# A nanobody against an IS200/IS605 transposase, one side chain at a time

The starting design is a nanobody that sits across a helix and the neighboring strands of its target, an IS200/IS605 family transposase from the Terrabacteria group.

Target sequence: MRMMKNSHQVYELGYHIIFCTKYRHKVLDGDVAVACRNSIAETCAAYGWGLEEIEVMPDQVHMFVTVSPQTAPAEIARTVKSISAVRIFTQFPKLKGRKFWGSGLWSPSTYFGSVGHISEETVRRYIQTQKERT

Starting nanobody: QVQLVESGGGLVQAGGSLRLSCAASGSISNLKQIGWYRQAPGKQREVVATSVGADTTGYADSVKGRFTISRDNDKNTVDLQMNNLKPEDTADYYCRATLKLSDGSYEIYWGQGTQVTVSS

A model of the two together, with the target as the first chain:
């Protein structure tokens, strides 16, 4: 990853942030995926975080965010996961009752990549540690 | 390699409207995000509205419902329609774009800005 510079010598840090649905339920499709993307984009805008790329797959979210050095990536993840879960369960209440009874939308863990590109192998191992429930 | 040129700023009365335009030129084939940011005097620069990928937009809470970002891929422009303007919207407004390079890294470009002043 190239160091991000502008004409005023202000530096931003880039983070890959990846997280999965609880139990890896494949629920992020159609209108749910749209609600997820929009919630995350609006949250990032509201908090001043530069959402540069987002991909929503059926059981996971991949995002790349740029922020000032003072912002911890764990704060970004915690915030976007919390807000998106509330909005999604509000807009799709049957989802909570059927798939996420007694739990949140997201697995509690999050993958963070701090610089450059993401290792597909490392991400695959993170995803595999997110256990499914039968 | 990417040039961003803003236009449309000016002085407007509270309750009024302005339309900002950002023209992007150069090597823009891998543009991942483009959007509008603003900085009021003595304040930190903040996100106003972003367009990410083909169909995802984000708005700061303070402008949601009043501002609309739109993108014209044929003209390579991104516009910000600002309605019901308030004195608190007074700021320098900047266009910003992010490109993903062939090595997977990201490069950020800023325009020079356009001033918006909203009088009460």
């Amino acid at each position: 990853m190239r160091m991000m510079k502008n004409s005023h010598q202000v530096y931003e840090l880039g983070y890959h942030i990846i997280f999965c649905t609880k139990y890896r339920h494949k629920v992020l499709d159609g209108d749910v995926a749209v609600a997820c993307r929009n919630s995350i984009a609006e949250t990032c805008a509201a908090y001043g975080w530069g959402l540069e790329e987002i991909e929503v797959m059926p059981d996971q979210v991949h995002m790349f965010v740029t922020v000032s050095p003072q912002t911890a990536p764990a704060e970004i993840a915690r915030t976007v996961k919390s807000i998106s879960a509330v909005r999604i369960f509000t807009q799709f209440p049957k989802l909570k009752g059927r798939k996420f009874w007694g739990s949140g939308l997201w697995s509690p863990s999050t993958y963070f990549g701090s610089v450059g590109h993401i290792s597909e192998e490392t991400v695959r191992r993170y995803i595999q540690t997110q256990k499914e429930r039968t | 390699q990417v040039q961003l040129v803003e236009s449309g700023g000016g002085l407007v009365q509270a309750g009024g409207s302005l339309r900002l335009s950002c023209a992007a030129s150069g090597s823009i084939s891998n543009l991942k995000q483009i959007g509008w940011y603003r900085q009021a005097p003595g304040k930190q620069r903040e996100v106003v509205a972003t367009s990410v990928g083909a169909d995802t937009t984000g708005y700061a809470d303070s402008v949601k419902g009043r501002f609309t970002i739109s993108r014209d891929n044929d003209k390579n422009t991104v516009d910000l329609q600002m309605n019901n303007l308030k004195p608190e919207d007074t700021a320098d407004y900047y266009c910003r774009a992010t490109l993903k390079l062939s090595d997977g890294s990201y490069e950020i470009y800023w325009g020079q800005g356009t001033q918006v002043t909203v009088s009460s």

Every structure and outcome here is computed, and none is confirmed by experiment. Numbering runs sequentially along each chain, without an antibody scheme.

The target's strands present two acidic residues, E52 and E53. Binder K32 and K100 form salt bridges with target E53, while binder Y106 hydrogen-bonds to it and rests against target F64. Binder Q33, R96 and T98 gather around target E52. Along the helix, binder D55 pairs with target R37, and binder K64 with target E42.

Each trial mutates the running best, which for now is this design.

## CDR2 and the target helix

Trial 1 is Y59F. By the model's reckoning, the variant binds about as well as the running best. Binder Y59 only grazes target E42, A45 and A46, and phenylalanine still brushes the first two, so the hydroxyl seems to add little. New CDR3 contacts with target M4 and K5 bring no clear benefit, and Y59 stays.

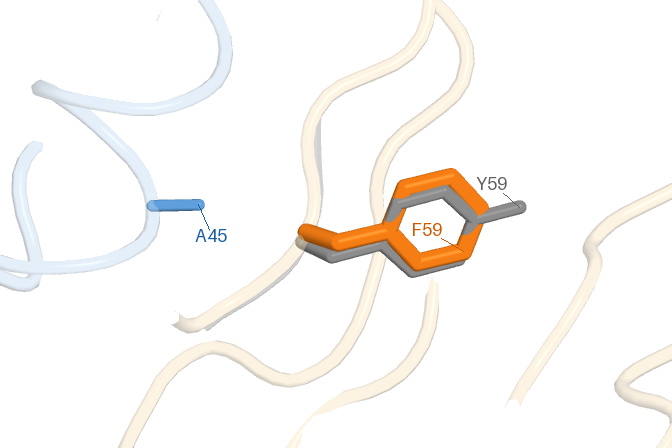
Y59F beside target A45, with the old side chain in gray, the new one in orange and the target in blue. In every panel, a dashed line is a polar contact in that particular model; the text goes by what most predictions agree on, which may be fewer bonds.

Trial 2, D55T, against the running best: about equivalent in predicted binding. Binder D55 loses its salt bridge with target R37, which threonine only skims. Exposed salt bridges compete with water and often add little, which may be the case here. The mutation is not kept.

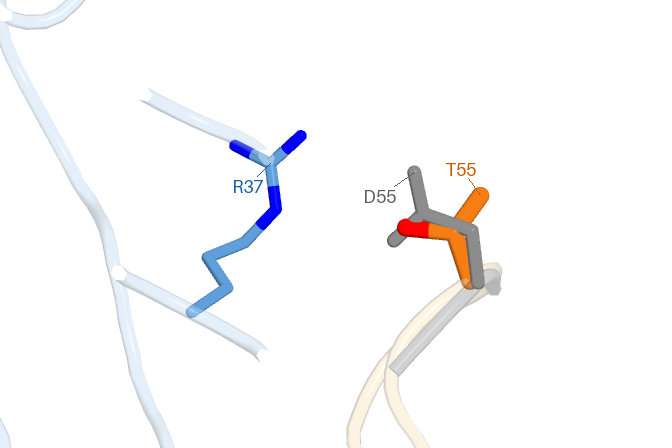
D55T beside target R37.

## CDR3, CDR1 and the target strands

Trial 3 is S105F/I108F. With both mutations made, recognition of the target is expected to improve. Binder position 105 trades its contact with target M1 for a ring lying against target G116 and H117. At binder position 108, isoleucine makes only glancing contacts, whereas phenylalanine settles against target E52 and T66.

The extra buried surface plausibly outweighs a lost hydrogen bond from binder R96 to target T66, though neither ring can be credited alone. The pair joins the running best.

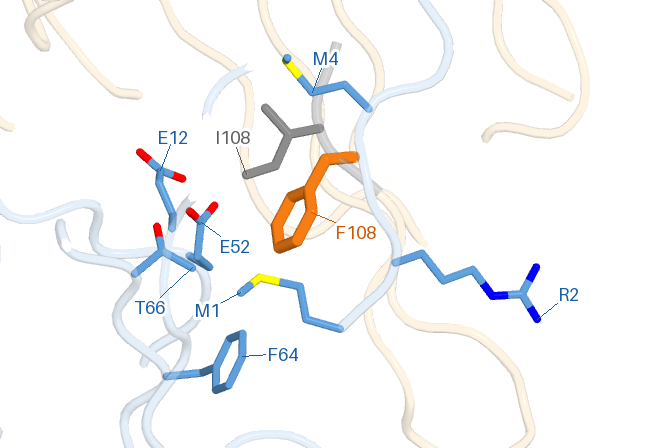
I108F among target residues including E12, E52, F64 and T66.

In trial 4, F105S/F108V decreases the binder's predicted affinity. Serine gives up target G116 and H117, and valine gives up target E52 and T66. Binder R96 regains its hydrogen bond, but binder Q33 loses one to the backbone of target L51, and binder D61 comes off target A46. Small side chains apparently cannot cover this surface, so both phenylalanines stay.

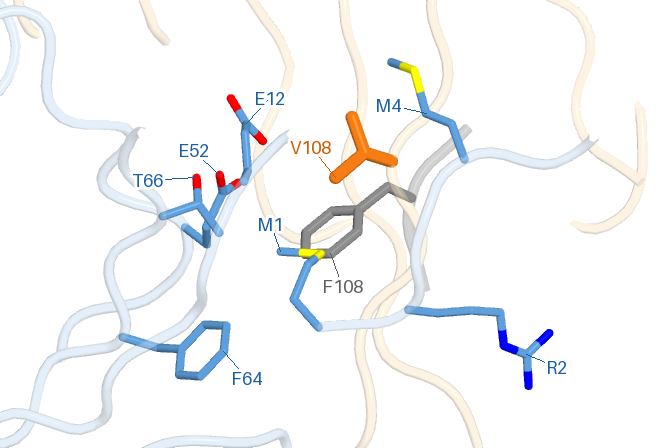
F108V among target residues including M4, E12, E52 and T66.

Trial 5 is Q33R/K100H, which the model rates a far weaker binder than the running best. Binder Q33 hydrogen-bonds to the backbone of target L51, and binder K100 pairs with target E53. The variant cannot be placed reliably, so its contacts are unknown. Arginine may be too bulky despite the acidic surroundings, or the shorter, mostly neutral histidine may forfeit the salt bridge.

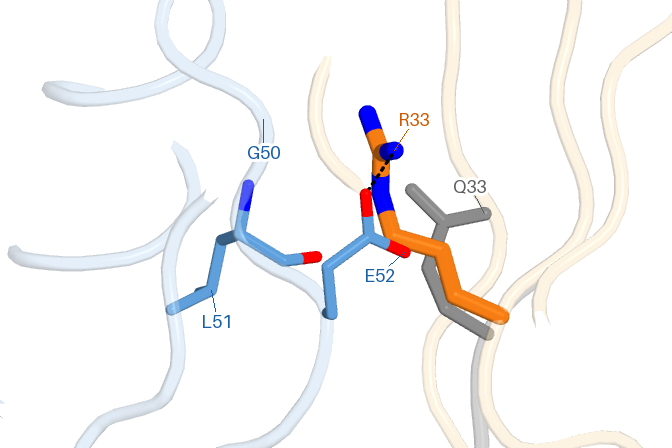
Q33R near target G50, L51 and E52.

Trial 6, Y106F, against the running best: far weaker in the prediction. The mutation removes only the hydroxyl that bonds to target E53, keeping the ring that meets target F64, yet the model no longer finds a dependable pose. This suggests that the hydrogen bond helps anchor CDR3.

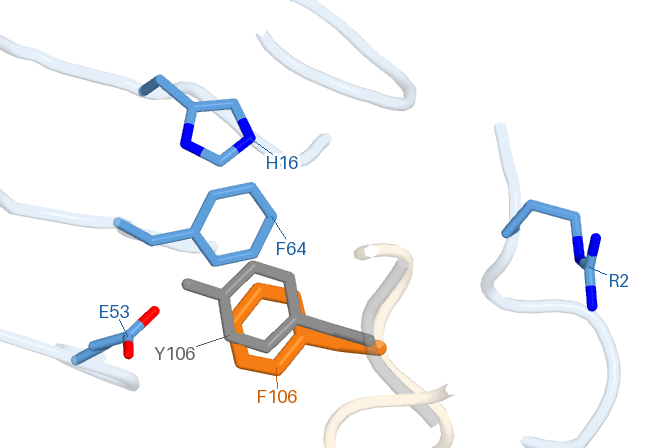
Y106F near target H16, E53 and F64.

## The helix face and the CDR3 loop

Trial 7 is T56S/G58R. Should these mutations be made, recognition is predicted to deteriorate sharply. Binder T56 leans on target R37, and binder G58 lies just against target A41, E42 and A45. The variant's position is uncertain, but arginine may crowd the helix where glycine fits. The loss of threonine's methyl group could also contribute.

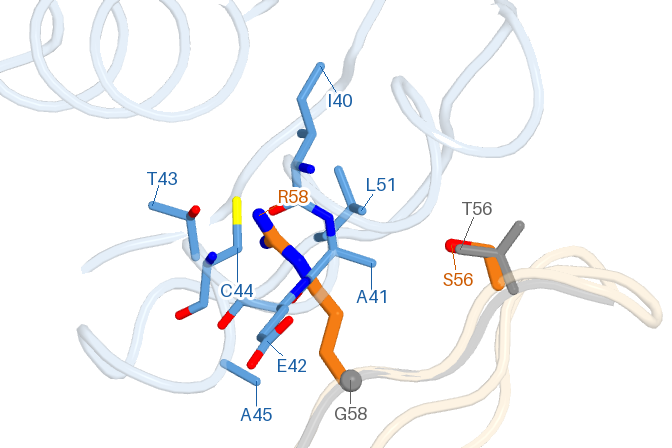
T56S/G58R laid onto the earlier design's pose, near target A41, E42 and A45.

In trial 8, F105Q/Y106N greatly decreases computed affinity. Polar amides replace the rings that contact target G116 and H117 on one side and target E53 and F64 on the other, and no trustworthy pose emerges. Given trial 6, losing binder Y106 could be enough to explain this.

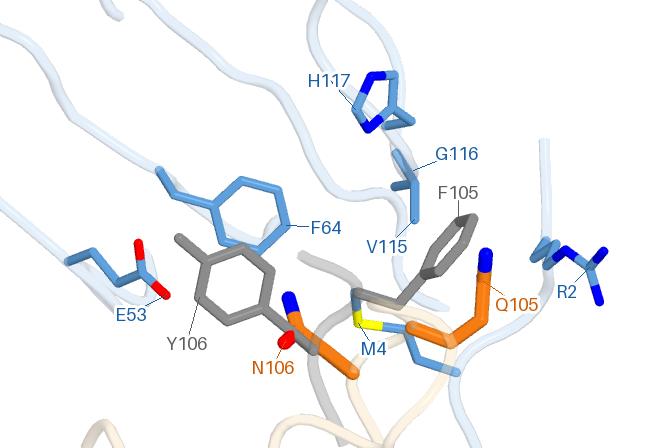
F105Q/Y106N near target E53, F64, G116 and H117.

Trial 9, Y106K, gives a far weaker binder than the running best, by the model's estimate. Lysine could in principle pair with target E53, but it has no ring to lay against target F64, and the binder finds no clear placement. A complementary charge seems to be no substitute for tyrosine's shape.

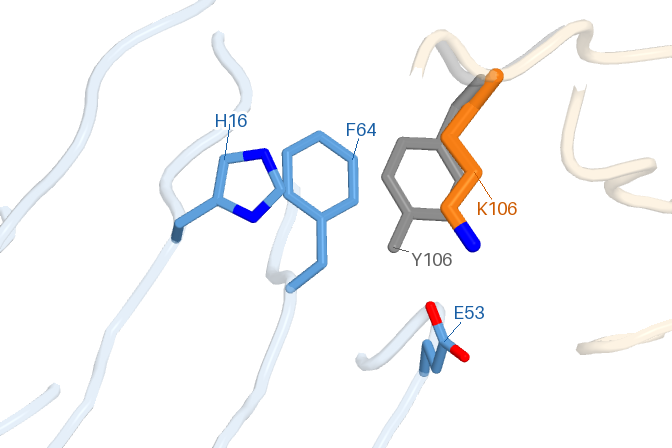
Y106K laid onto the earlier design's pose, near target H16, E53 and F64.

Trial 10, Y106R/Y109W, against the running best: far weaker as modelled, with no settled pose. Binder Y109 has no consistent target contact to lose, so suspicion falls on removing the tyrosine that spans target E53 and F64. The tryptophan's own effect remains unknown.

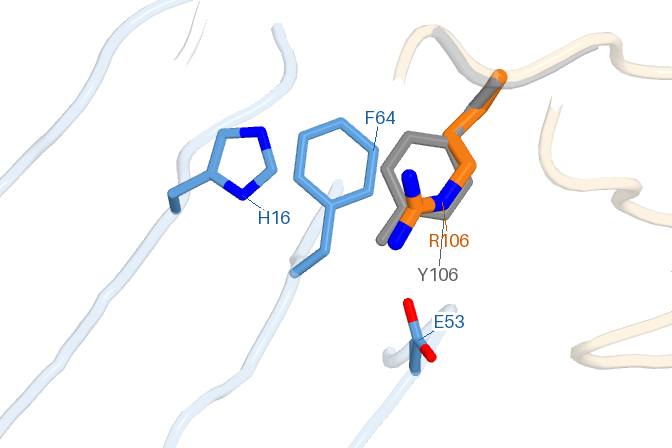
Y106R laid onto the earlier design's pose, near target H16, E53 and F64.

Trial 11 is F105Y/E107I. With this pair, recognition is expected to deteriorate. Binder Y105 keeps the contact with target G116 but loses target H117, and binder I107 loses the glutamate's faint contact with target K5. Poorer ring packing or the missing negative charge could be responsible. The design from trial 3 remains the running best.

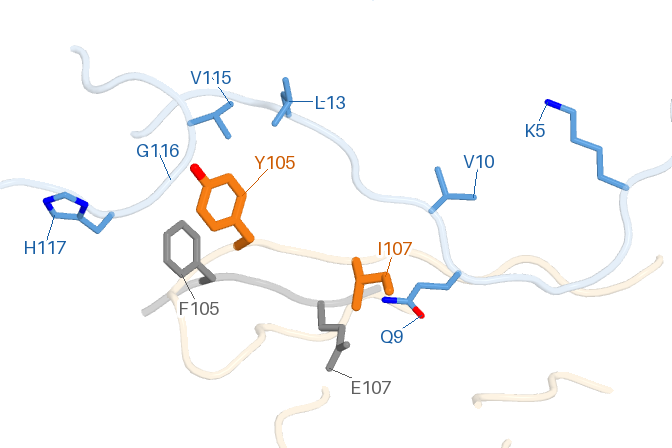
F105Y/E107I near target K5, G116 and H117.

## Around target L51 and E52

In trial 12, Q33M increases the binder's predicted affinity. Methionine cannot make glutamine's hydrogen bond to the backbone of target L51, but it still lies against target E52, and the pose shifts. The contacts alone do not explain the gain, although a flexible nonpolar side chain may be cheaper to bury than an amide. M33 is carried forward.

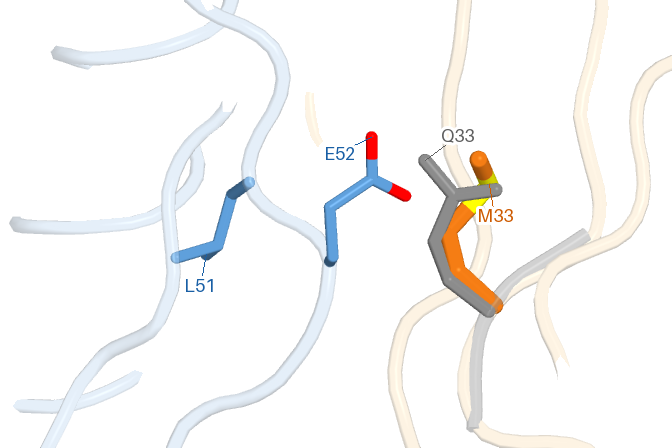
Q33M beside target L51 and E52.

Trial 13 is V52G, which the model judges far weaker than the running best. Binder V52 nestles against target L51 and E53, whereas glycine makes no lasting contact. The binder moves, bringing its M33 onto target L51 but breaking the salt bridge from its D55 to target R37. Position 52 appears to need enough bulk to support CDR2.

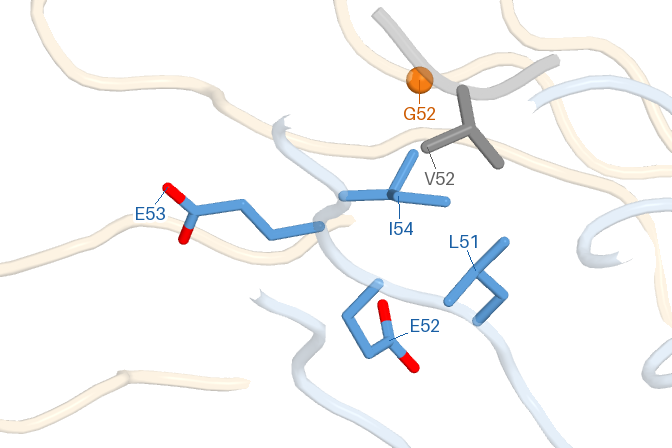
V52G beside target L51, E52, E53 and I54.

## Across the helix and strands

Trial 14, T56Y/G58A, against the running best: far weaker in predicted binding. Locally, the contacts increase. Binder Y56 keeps threonine's packing against target R37 and adds a hydrogen bond, while binder A58 presses on target A41. However, the pose shifts and binder D55 loses its salt bridge. Since trial 2 tolerates that loss, crowding against the helix is a likelier cause.

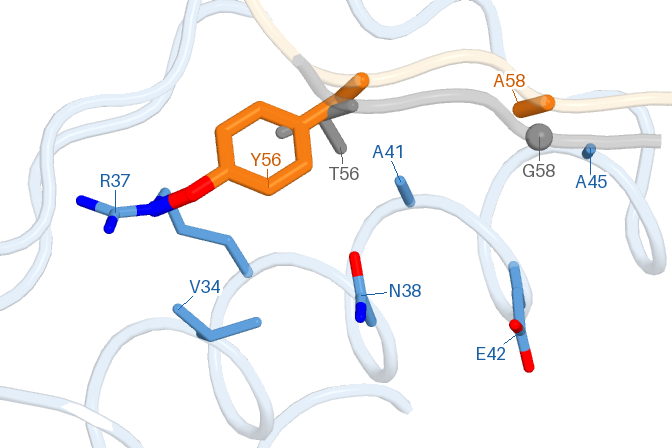
T56Y/G58A near target R37, N38, A41 and E42.

Trial 15 is G58N/F108Y. Should both be made, the model expects recognition to fall steeply, and it cannot place the variant with confidence. Asparagine adds bulk where binder G58 skims the helix, and tyrosine adds a hydroxyl where binder F108 now touches target E52, F64 and T66. Either could spoil a close fit, and neither is kept.

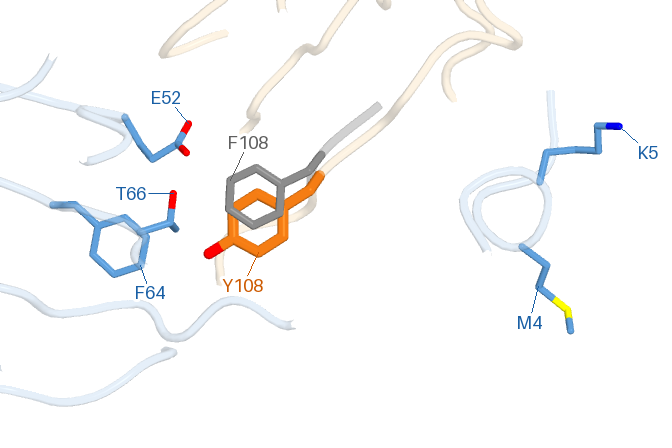
F108Y near target E52, F64 and T66.

In trial 16, V52Y/T57Y increases modelled affinity. Where valine touches target L51 and E53, binder Y52 reaches from target A41 on the helix to target L51 and I54 on the strand, and hydrogen-bonds to the L51 backbone. Binder position 57 goes from brushing target A41 and E42 to bonding with target N38 through its own backbone.

The pose shifts, and binder D55 and T56 also engage target N38. Spanning helix and strand plausibly seats the whole loop better, but the two mutations are not tested separately. Both enter the running best.

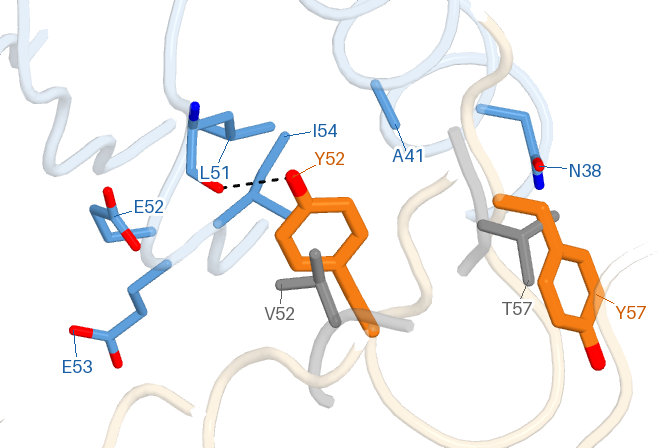
V52Y/T57Y near target N38, A41, L51 and I54.

Trial 17 is D55S/Y109F. By the model's reckoning, it binds about as well as the running best. Binder position 55 loses its salt bridge with target R37, and the backbone bonds from binder positions 55 and 57 to target N38 disappear. Binder T56 switches from packing against N38 to hydrogen-bonding with it, perhaps compensating. Binder Y109 has only a slight contact with target S7 to lose. The running best is unchanged.

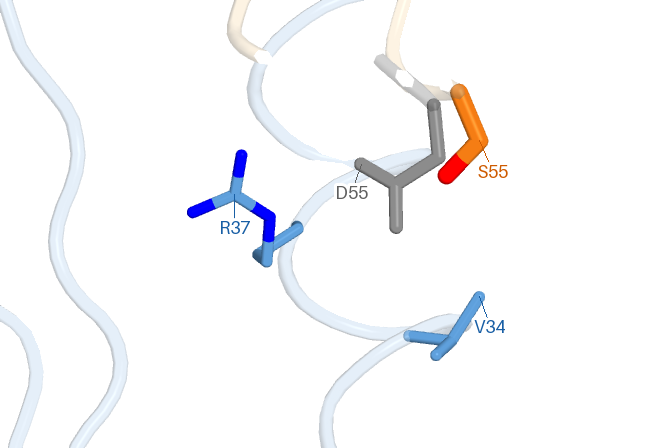
D55S near target V34 and R37.

## The whole interface

The best design overall comes from trial 16 and carries Q33M/V52Y/T57Y/S105F/I108F. It is predicted to bind far better than the starting design, with a confidently modelled interface.

Final nanobody: QVQLVESGGGLVQAGGSLRLSCAASGSISNLKMIGWYRQAPGKQREVVATSYGADTYGYADSVKGRFTISRDNDKNTVDLQMNNLKPEDTADYYCRATLKLSDGFYEFYWGQGTQVTVSS

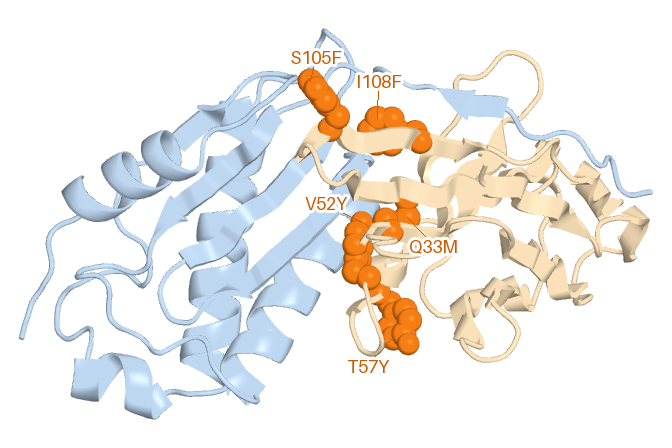
The final complex, with the target in pale blue, the binder in pale orange and the side chains that differ from the start as orange spheres.

Against this target, the predictions favor tyrosine at binder position 106, with its hydroxyl on target E53 and its ring on target F64. Around it, the best design keeps binder K32, R96 and K100 paired with the target's acidic residues, though none is tested alone. The predictions also favor methionine at binder position 33, phenylalanines together at 105 and 108, and tyrosines together at 52 and 57, where CDR2 links the helix to the strand.

On the binder, positions 55, 59 and 109 tolerate modest changes in the model. The predictions argue against replacing Y106, stripping the side chain from position 52, or shrinking the pair at 105 and 108. They also favor leaving glycine at 58, facing the helix: every variant with a larger residue there fares far worse, although each carries a second mutation.